# Substitutions in an antibody against a head vertex assembly chaperone

The target was a head vertex assembly chaperone from an unclassified Ishigurovirus, or possibly one domain of it: MNAAELVKQIDINQKEREKDLPTLSKTLYDQIVKEMLDMEVTSHMVESRDVDNFLFDVGPEVTIGRWDFIRQYLIPEFKKNGFDAKCVYESIEITVNKQLEVMFKWNTN

The starting binder was an antibody Fv: VH: EVQLVESGGGLVQPGGSLRLSCAASGFDIYYARMHWVRQAPGKGLEWVASIFAYHGTTYYADSVKGRFTISADTSKNTAYLQMNSLRAEDTAVYYCARLSDYSDVDYWGQGTLVTVSS VL: DIQMTQSPSSLSASVGDRVTITCRASQSIYSYLAWYQQKPGKAPKLLIYSASSLASGVPSRFSGSRSGTDFTLTISSLQPEDFATYYCQQDYSYPYTFGQGTKVEIK

In silico complex, binder last:
């Protein structure tokens, strides 16, 4: 393998790992929702450093930074599943969408 | 502009009590982790207590557990440190801080002096 | 509790010198380490967060590095305003703990 082939293969490997980011996002989403269920809460704050810890545990080949991962993958994962999610200081605030909460209260009467 | 202003320090006898206040402006303490850090005269820094009002969680250094209570009144945007059963070794400047764990900026007050002496 | 062992306790240096301060954690703290500067009568000021990341507004002559549980603060060319006491602090787990401090004095 010559130098040009090495550089090309590194780029291919990096792009293949980026295809895994939605799966990583879903995995972390499931962990956080389980925490919310275990605590029986509809509003929760997740520290951005816990996202770093999760990404570090995946391995050194993950090159995305915590805030890019949070904004591009994690927040959208929550929003598509009926939560509001936003960055607040060093954390992510996750709340059950208010419109959804009102609908459930209405339907249980 | 973020500001933290401590107050409530002073001279107190051993076994006495004081309540320190940390008035915050420029951010909502409900969403922040607030810390008290103290420094005895001529000595290093010692972390004392933390509160995260959003979760309602508190943490204490072993040296103050059972004697000090950290709290927050989010309607006044103010954190408190209730110090009971004070000892001479509690003599220090007490700083209130928002340490924003792994953030590129932190905020500290200018400190309030607590002197425990008979 | 995680002990942070900082060395030296003091040093004397001249303007323009390269200064190195070390801090060792009693267990792994990954990169959850901050460096603070404190001048007499003032609150501490953040210099380095996450072991090696420069805090906002801090001059580029300051840098941090990690090797295992050993952490280093380096001042590449000491300036008159850098005479202060420096502290490392782990923020990996409660209780948060500081090193004993390093006083940097003019020779």
């Amino acid at each position: 393998m010559n130098a040009a082939e090495l550089v090309k293969q590194i780029d291919i490997n990096q792009k293949e790992r980026e295809k895994d980011l939605p799966t990583l996002s879903k995995t972390l989403y499931d962990q956080i929702v389980k925490e919310m269920l275990d605590m029986e809460v509809t509003s929760h704050m997740v520290e951005s450093r816990d996202v770093d810890n999760f990404l570090f545990d995946v391995g050194p080949e993950v090159t995305i930074g915590r805030w890019d991962f949070i904004r591009q993958y994690l927040i959208p994962e929550f929003k598509k599943n009926g939560f509001d999610a936003k960055c607040v200081y060093e954390s992510i605030e996750i709340t059950v969408n208010k419109q959804l909460e009102v609908m459930f209260k209405w339907n249980t009467n | 502009e973020v500001q933290l202003v401590e107050s409530g320090g002073g001279l107190v006898q051993p076994g006495g009590s004081l309540r320190l206040s940390c008035a915050a402006s420029g951010f909502d303490i409900y969403y922040a982790r607030m810390h008290w850090v103290r420094q005895a005269p001529g000595k290093g820094l010692e972390w004392v207590a933390s509160i995260f009002a959003y979760h309602g969680t508190t943490y204490y250094a072993d040296s103050v557990k059972g004697r000090f209570t950290i709290s927050a009144d989010t309607s006044k945007n103010t954190a408190y440190l209730q110090m009971n059963s004070l000892r001479a070794e509690d003599t220090a400047v007490y700083y209130c801080a928002r340490l924003s764990d792994y953030s590129d900026v932190d905020y500290w007050g200018q400190g309030t002096l607590v002197t425990v002496s008979s | 509790d995680i002990q942070m062992t900082q060395s030296p306790s003091s040093l004397s240096a001249s303007v323009g010198d390269r200064v190195t301060i070390t801090c060792r954690a009693s267990q792994s703290i990954y990169s959850y380490l901050a460096w603070y500067q404190q001048k007499p009568g003032k609150a501490p000021k953040l210099l380095i967060y996450s072991a090696s990341s420069l805090a906002s507004g801090v001059p580029s002559r300051f840098s941090g590095s990690r090797s295992g549980t050993d952490f280093t603060l380096t001042i590449s060319s000491l300036q008159p305003e850098d005479f202060a006491t420096y502290y490392c602090q782990q923020d990996y787990s409660y209780p948060y703990t500081f090193g004993q401090g390093t006083k940097v004095e003019i020779k």

The site combined target strand residues around M45 and E47, a loop carrying Y89 and E90, and helical residues including R49 and N53. The heavy chain covered the strands and loop, the light chain faced the helical side, and both reached target R49.

Binder residues are labeled heavy or light, and numbering is sequential along each chain. All structures were modeled, so every binding effect is a prediction rather than a measurement. Each candidate was built on the best design so far, called the reference, and compared with it.

## Heavy Y102D

Heavy Y102 lay against target R49 and hydrogen-bonded to it. Relative to the reference, aspartate weakened the predicted interaction and was not kept. An acid near arginine might have formed a salt bridge, but the candidate had no reliable bound structure to explain the result.

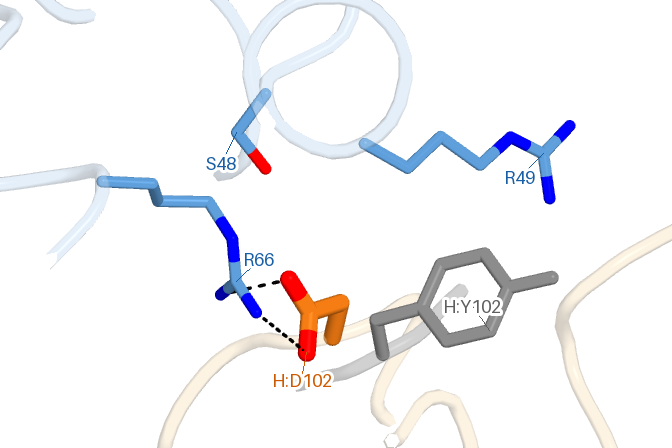
Heavy Y102D near target S48, R49 and R66, with the old side chain gray, the new one orange and target residues blue. Each close-up shows one of several predicted models, with close polar atoms joined by dashes; a bond that most other predictions lack is treated as absent in the text.

## Heavy A32V

Heavy A32 rested against target Y89. The valine variant showed better predicted binding and became the reference. Valine kept that contact, and its two extra carbons may have fitted the ring more snugly, although contacts also shifted elsewhere.

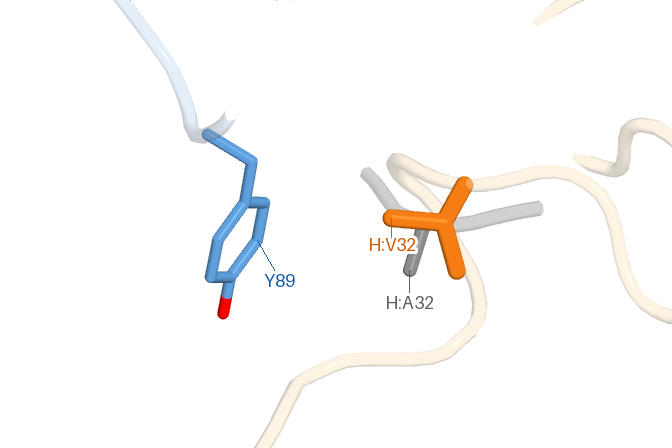
Heavy A32V beside target Y89.

## Heavy Y31M + heavy Y102E + light Y96Q

Heavy Y31 touched target M45, V88 and Y89. Heavy Y102 now contacted target R49, D52 and R66, hydrogen-bonding to D52, while light Y96 only grazed R49.

Modeling suggested far poorer binding, and the set was discarded. No dependable pose emerged. Removing three aromatic rings may have cost too much packing, but no single substitution could be blamed.

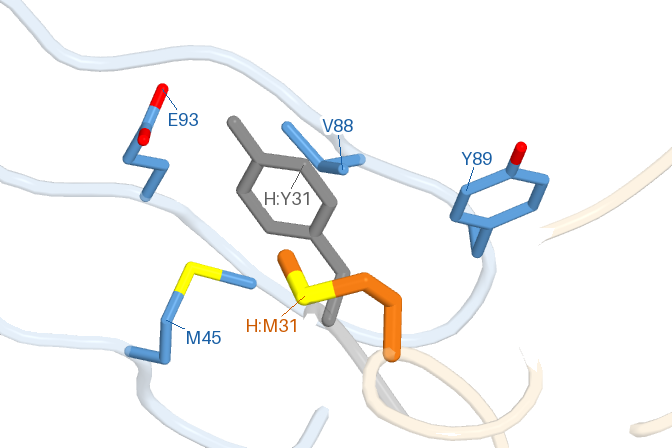
Heavy Y31M with target M45, V88, Y89 and E93.

## Light Y30R

Light Y30 leaned on target F56. With arginine there, modeled binding rose, and the substitution was carried forward.

Arginine still touched target F56 while adding a hydrogen bond to N53 and a salt bridge to D57. Its long stem probably preserved the packing while its charged tip reached polar partners that tyrosine had left unused.

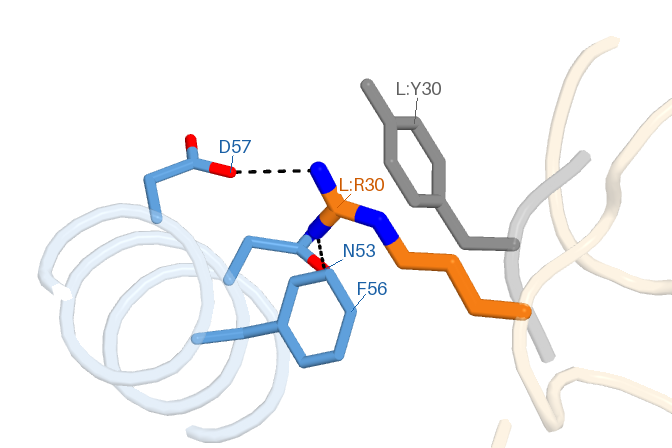
Light Y30R with target N53, F56 and D57.

## Heavy F52W

Heavy F52 sat against target M45 and E47. The predicted direction for tryptophan was downward, so phenylalanine stayed.

The larger ring touched the same residues, but heavy Y102 lost its hold on target D52, and light R30 left target F56. The extra bulk may have disturbed how the antibody sat.

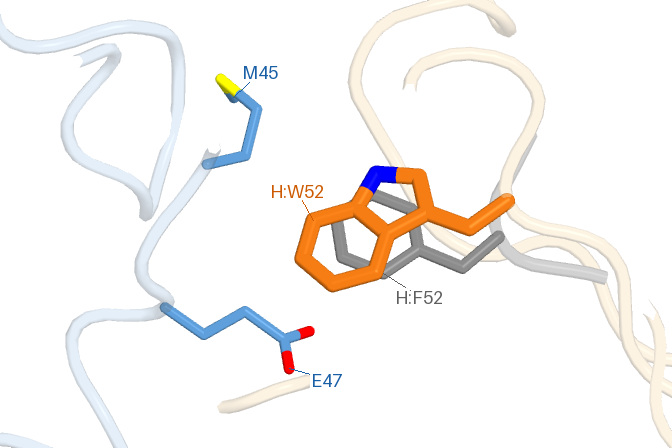
Heavy F52W beside target M45 and E47.

## Light D91N

Light D91 hydrogen-bonded to target R49 through its own backbone. The asparagine variant was predicted to lose affinity and was dropped.

The backbone bond survived, but heavy Y102 lost contacts with target R49, D52 and R66. A negative charge near R49 probably helped organize this region in a way the neutral amide could not.

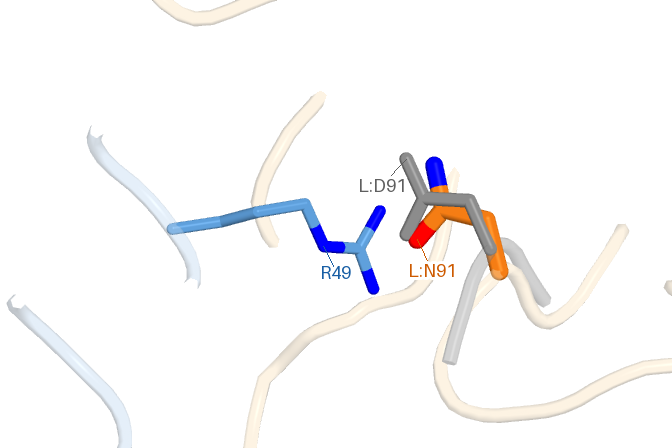
Light D91N beside target R49.

## Heavy V32P + heavy F52N + heavy D101S

Heavy V32 touched target Y89, heavy F52 covered target M45 and E47, and heavy D101 skimmed target R49. Together, the substitutions made the computed interaction far weaker, and the reference stood.

Proline still met target Y89, but asparagine hardly reached M45 and E47, and serine made no lasting contact. Lost aromatic packing was a plausible cause, though proline could also have strained its loop.

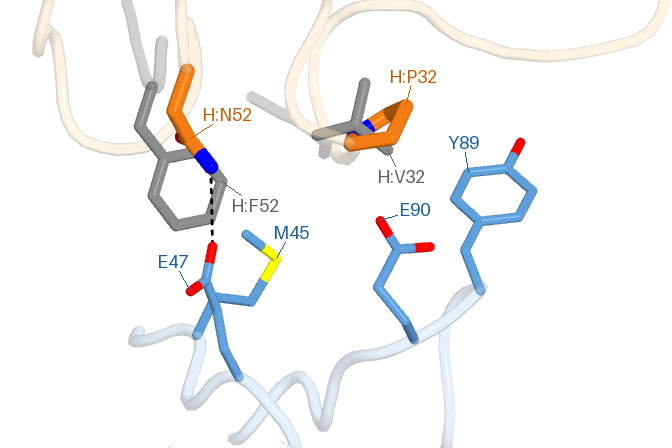
Heavy F52N and heavy V32P with target M45, E47, Y89 and E90.

## Heavy D28Q

The backbone of heavy D28 hydrogen-bonded to target Y89. The glutamine variant showed essentially unchanged predicted binding and was not adopted. The same bond remained, which likely explained why the side chain mattered little.

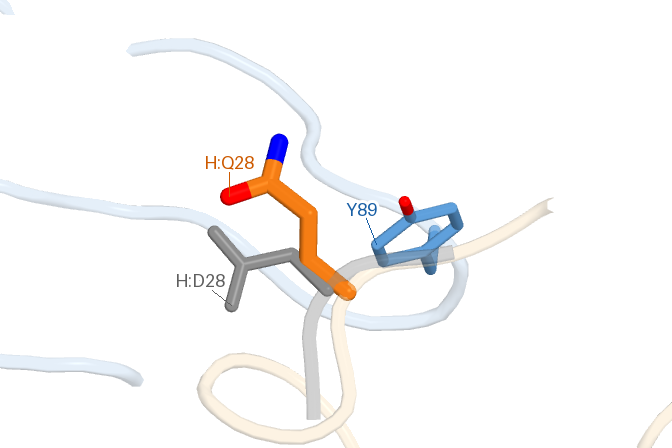
Heavy D28Q beside target Y89.

## Light Y96W

Light Y96 made only glancing contact with target R49. The calculation suggested poorer binding with tryptophan, so tyrosine stayed. The bigger ring still scarcely met R49, and the contacts did not explain the decline.

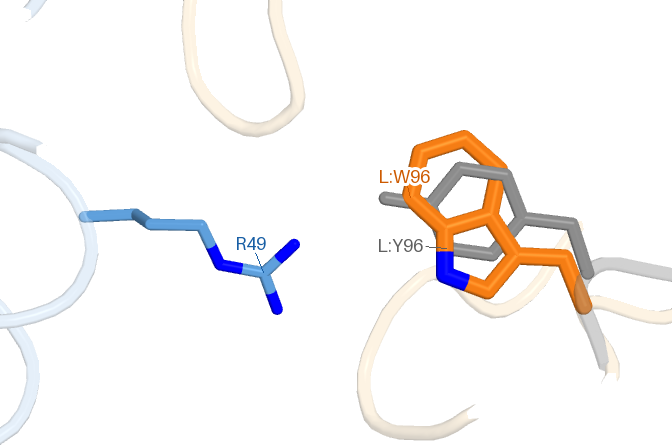
Light Y96W near target R49.

## Heavy F27Y + heavy D28S + heavy Y54F

Heavy F27 and the heavy D28 backbone both met target Y89. Heavy Y54 lay across target S43, H44, M45 and E93, hydrogen-bonding to S43 and E93. With all three replaced, modeled binding fell, and none was kept.

Both target Y89 contacts persisted, but heavy F54 touched only target H44 and M45, and light R30 lost its salt bridge. The missing hydroxyl at heavy 54 was a likely contributor, though never tested alone.

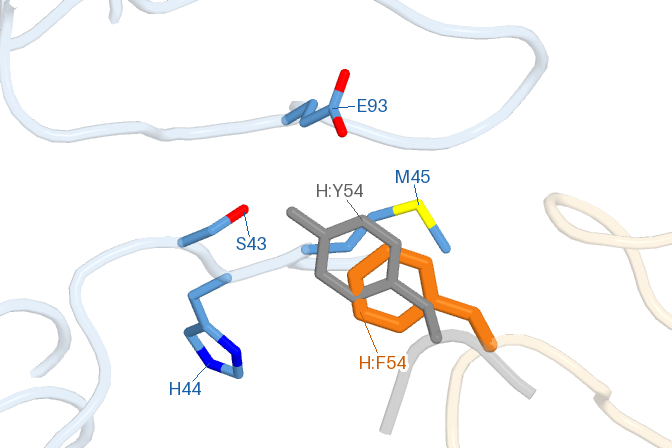
Heavy Y54F with target S43, H44, M45 and E93.

## Light Y32F + light Y92W

Light Y32 packed against target R49 and N53, hydrogen-bonding to N53 and the R49 backbone. Light Y92 bonded to target R49 through its own backbone. The pair was predicted to gain affinity and became the reference.

Phenylalanine kept the packing without the hydrogen bonds, tryptophan kept the backbone bond, and heavy F52 lost touch with target M45. These contacts neither explained the gain nor showed which substitution supplied it.

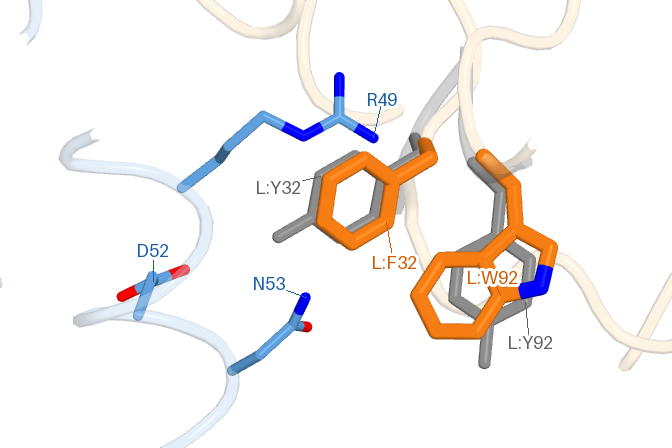
Light Y32F and light Y92W with target R49, D52 and N53.

## Heavy S103A

Heavy S103 rested on target E90. Alanine left the predicted interaction about as strong as the reference's, and serine stayed. The contact persisted, suggesting that the hydroxyl contributed little.

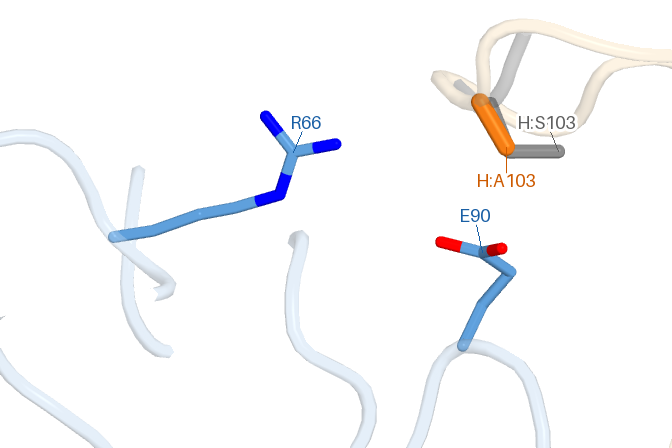
Heavy S103A near target R66 and E90.

## Heavy D101S + heavy Y102D + light F32Y

Heavy D101 brushed target R49, heavy Y102 engaged target R49, D52 and R66, and light F32 lay against target R49 and N53. This variant showed better predicted binding, and all three substitutions were carried forward.

Heavy D102 formed salt bridges with target R49 and R66. The restored light Y32 hydrogen-bonded to target D52 and N53, while heavy S101 remained peripheral.

Heavy Y102D alone had lowered predicted binding in the starting design, so context evidently mattered. Removing the neighboring acid may have helped aspartate settle between the arginines, but the other substitutions made since the start could also have contributed.

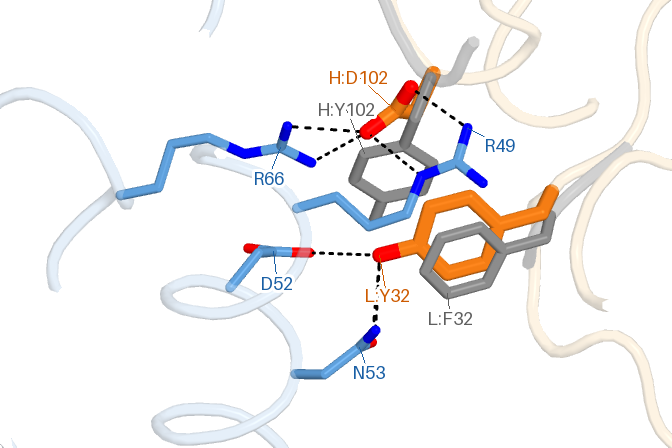
Heavy Y102D and light F32Y with target R49, D52, N53 and R66.

## Heavy F27S + heavy Y31I + light W92Y

Heavy F27 touched target Y89, heavy Y31 spanned target M45, V88 and Y89, and light W92 now lay against target N53. With these replaced, modeled binding dropped sharply, and the reference was retained.

Serine scarcely reached target Y89, isoleucine missed V88, and tyrosine gave up the N53 packing. Heavy Y54 also lost target E93. Shrinking three aromatic side chains probably loosened several parts of the interface at once.

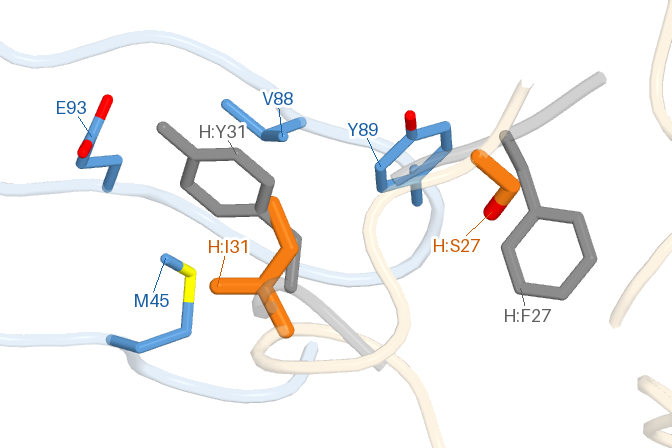
Heavy Y31I and heavy F27S with target M45, V88, Y89 and E93.

## Heavy S103Y

Heavy S103 by now only grazed target E90. Predicted binding moved downward with tyrosine, which was not kept. The ring did pack against E90, so the added contact perhaps came at the cost of crowding the loop or shielding that charge from water.

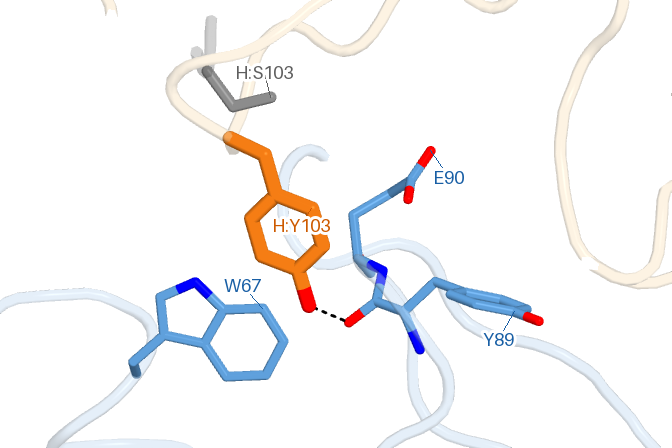
Heavy S103Y with target W67, Y89 and E90.

## The resulting design

The best design carried heavy A32V + heavy D101S + heavy Y102D + light Y30R + light Y92W: VH: EVQLVESGGGLVQPGGSLRLSCAASGFDIYYVRMHWVRQAPGKGLEWVASIFAYHGTTYYADSVKGRFTISADTSKNTAYLQMNSLRAEDTAVYYCARLSSDSDVDYWGQGTLVTVSS VL: DIQMTQSPSSLSASVGDRVTITCRASQSIRSYLAWYQQKPGKAPKLLIYSASSLASGVPSRFSGSRSGTDFTLTISSLQPEDFATYYCQQDWSYPYTFGQGTKVEIK

Its predicted binding was far better than the starting antibody's, and its interface was modeled with confidence.

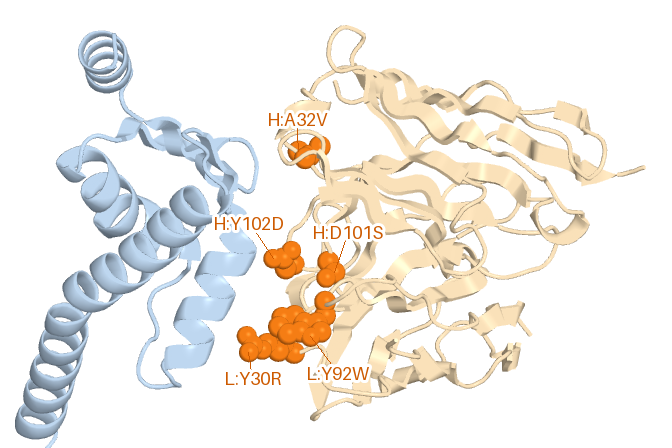
The final complex, with the target pale blue, the binder pale orange and side chains that differ from the start as orange spheres.

## What this target wanted from a binder

Around target M45 and Y89, the predictions favored aromatic side chains at heavy 27, 31, 52 and 54, with compact valine at heavy 32. Tyrosine at heavy 54 also reached target S43 and E93, while heavy 28 contributed through its backbone.

Elsewhere they favored complementary charges: light R30 for target D57, light D91 for target R49 and, in the final context, heavy D102 between target R49 and R66. Light Y32 and light W92 placed rings against target N53. Heavy R33 and heavy R98, never varied, paired with target E47 and E90, respectively.

The predictions disfavored extra bulk at heavy 52, heavy 103 and light 96, neutralizing light 91, and combinations that stripped rings from the aromatic patch. An acid at heavy 102 was favored only alongside other changes that included serine at heavy 101.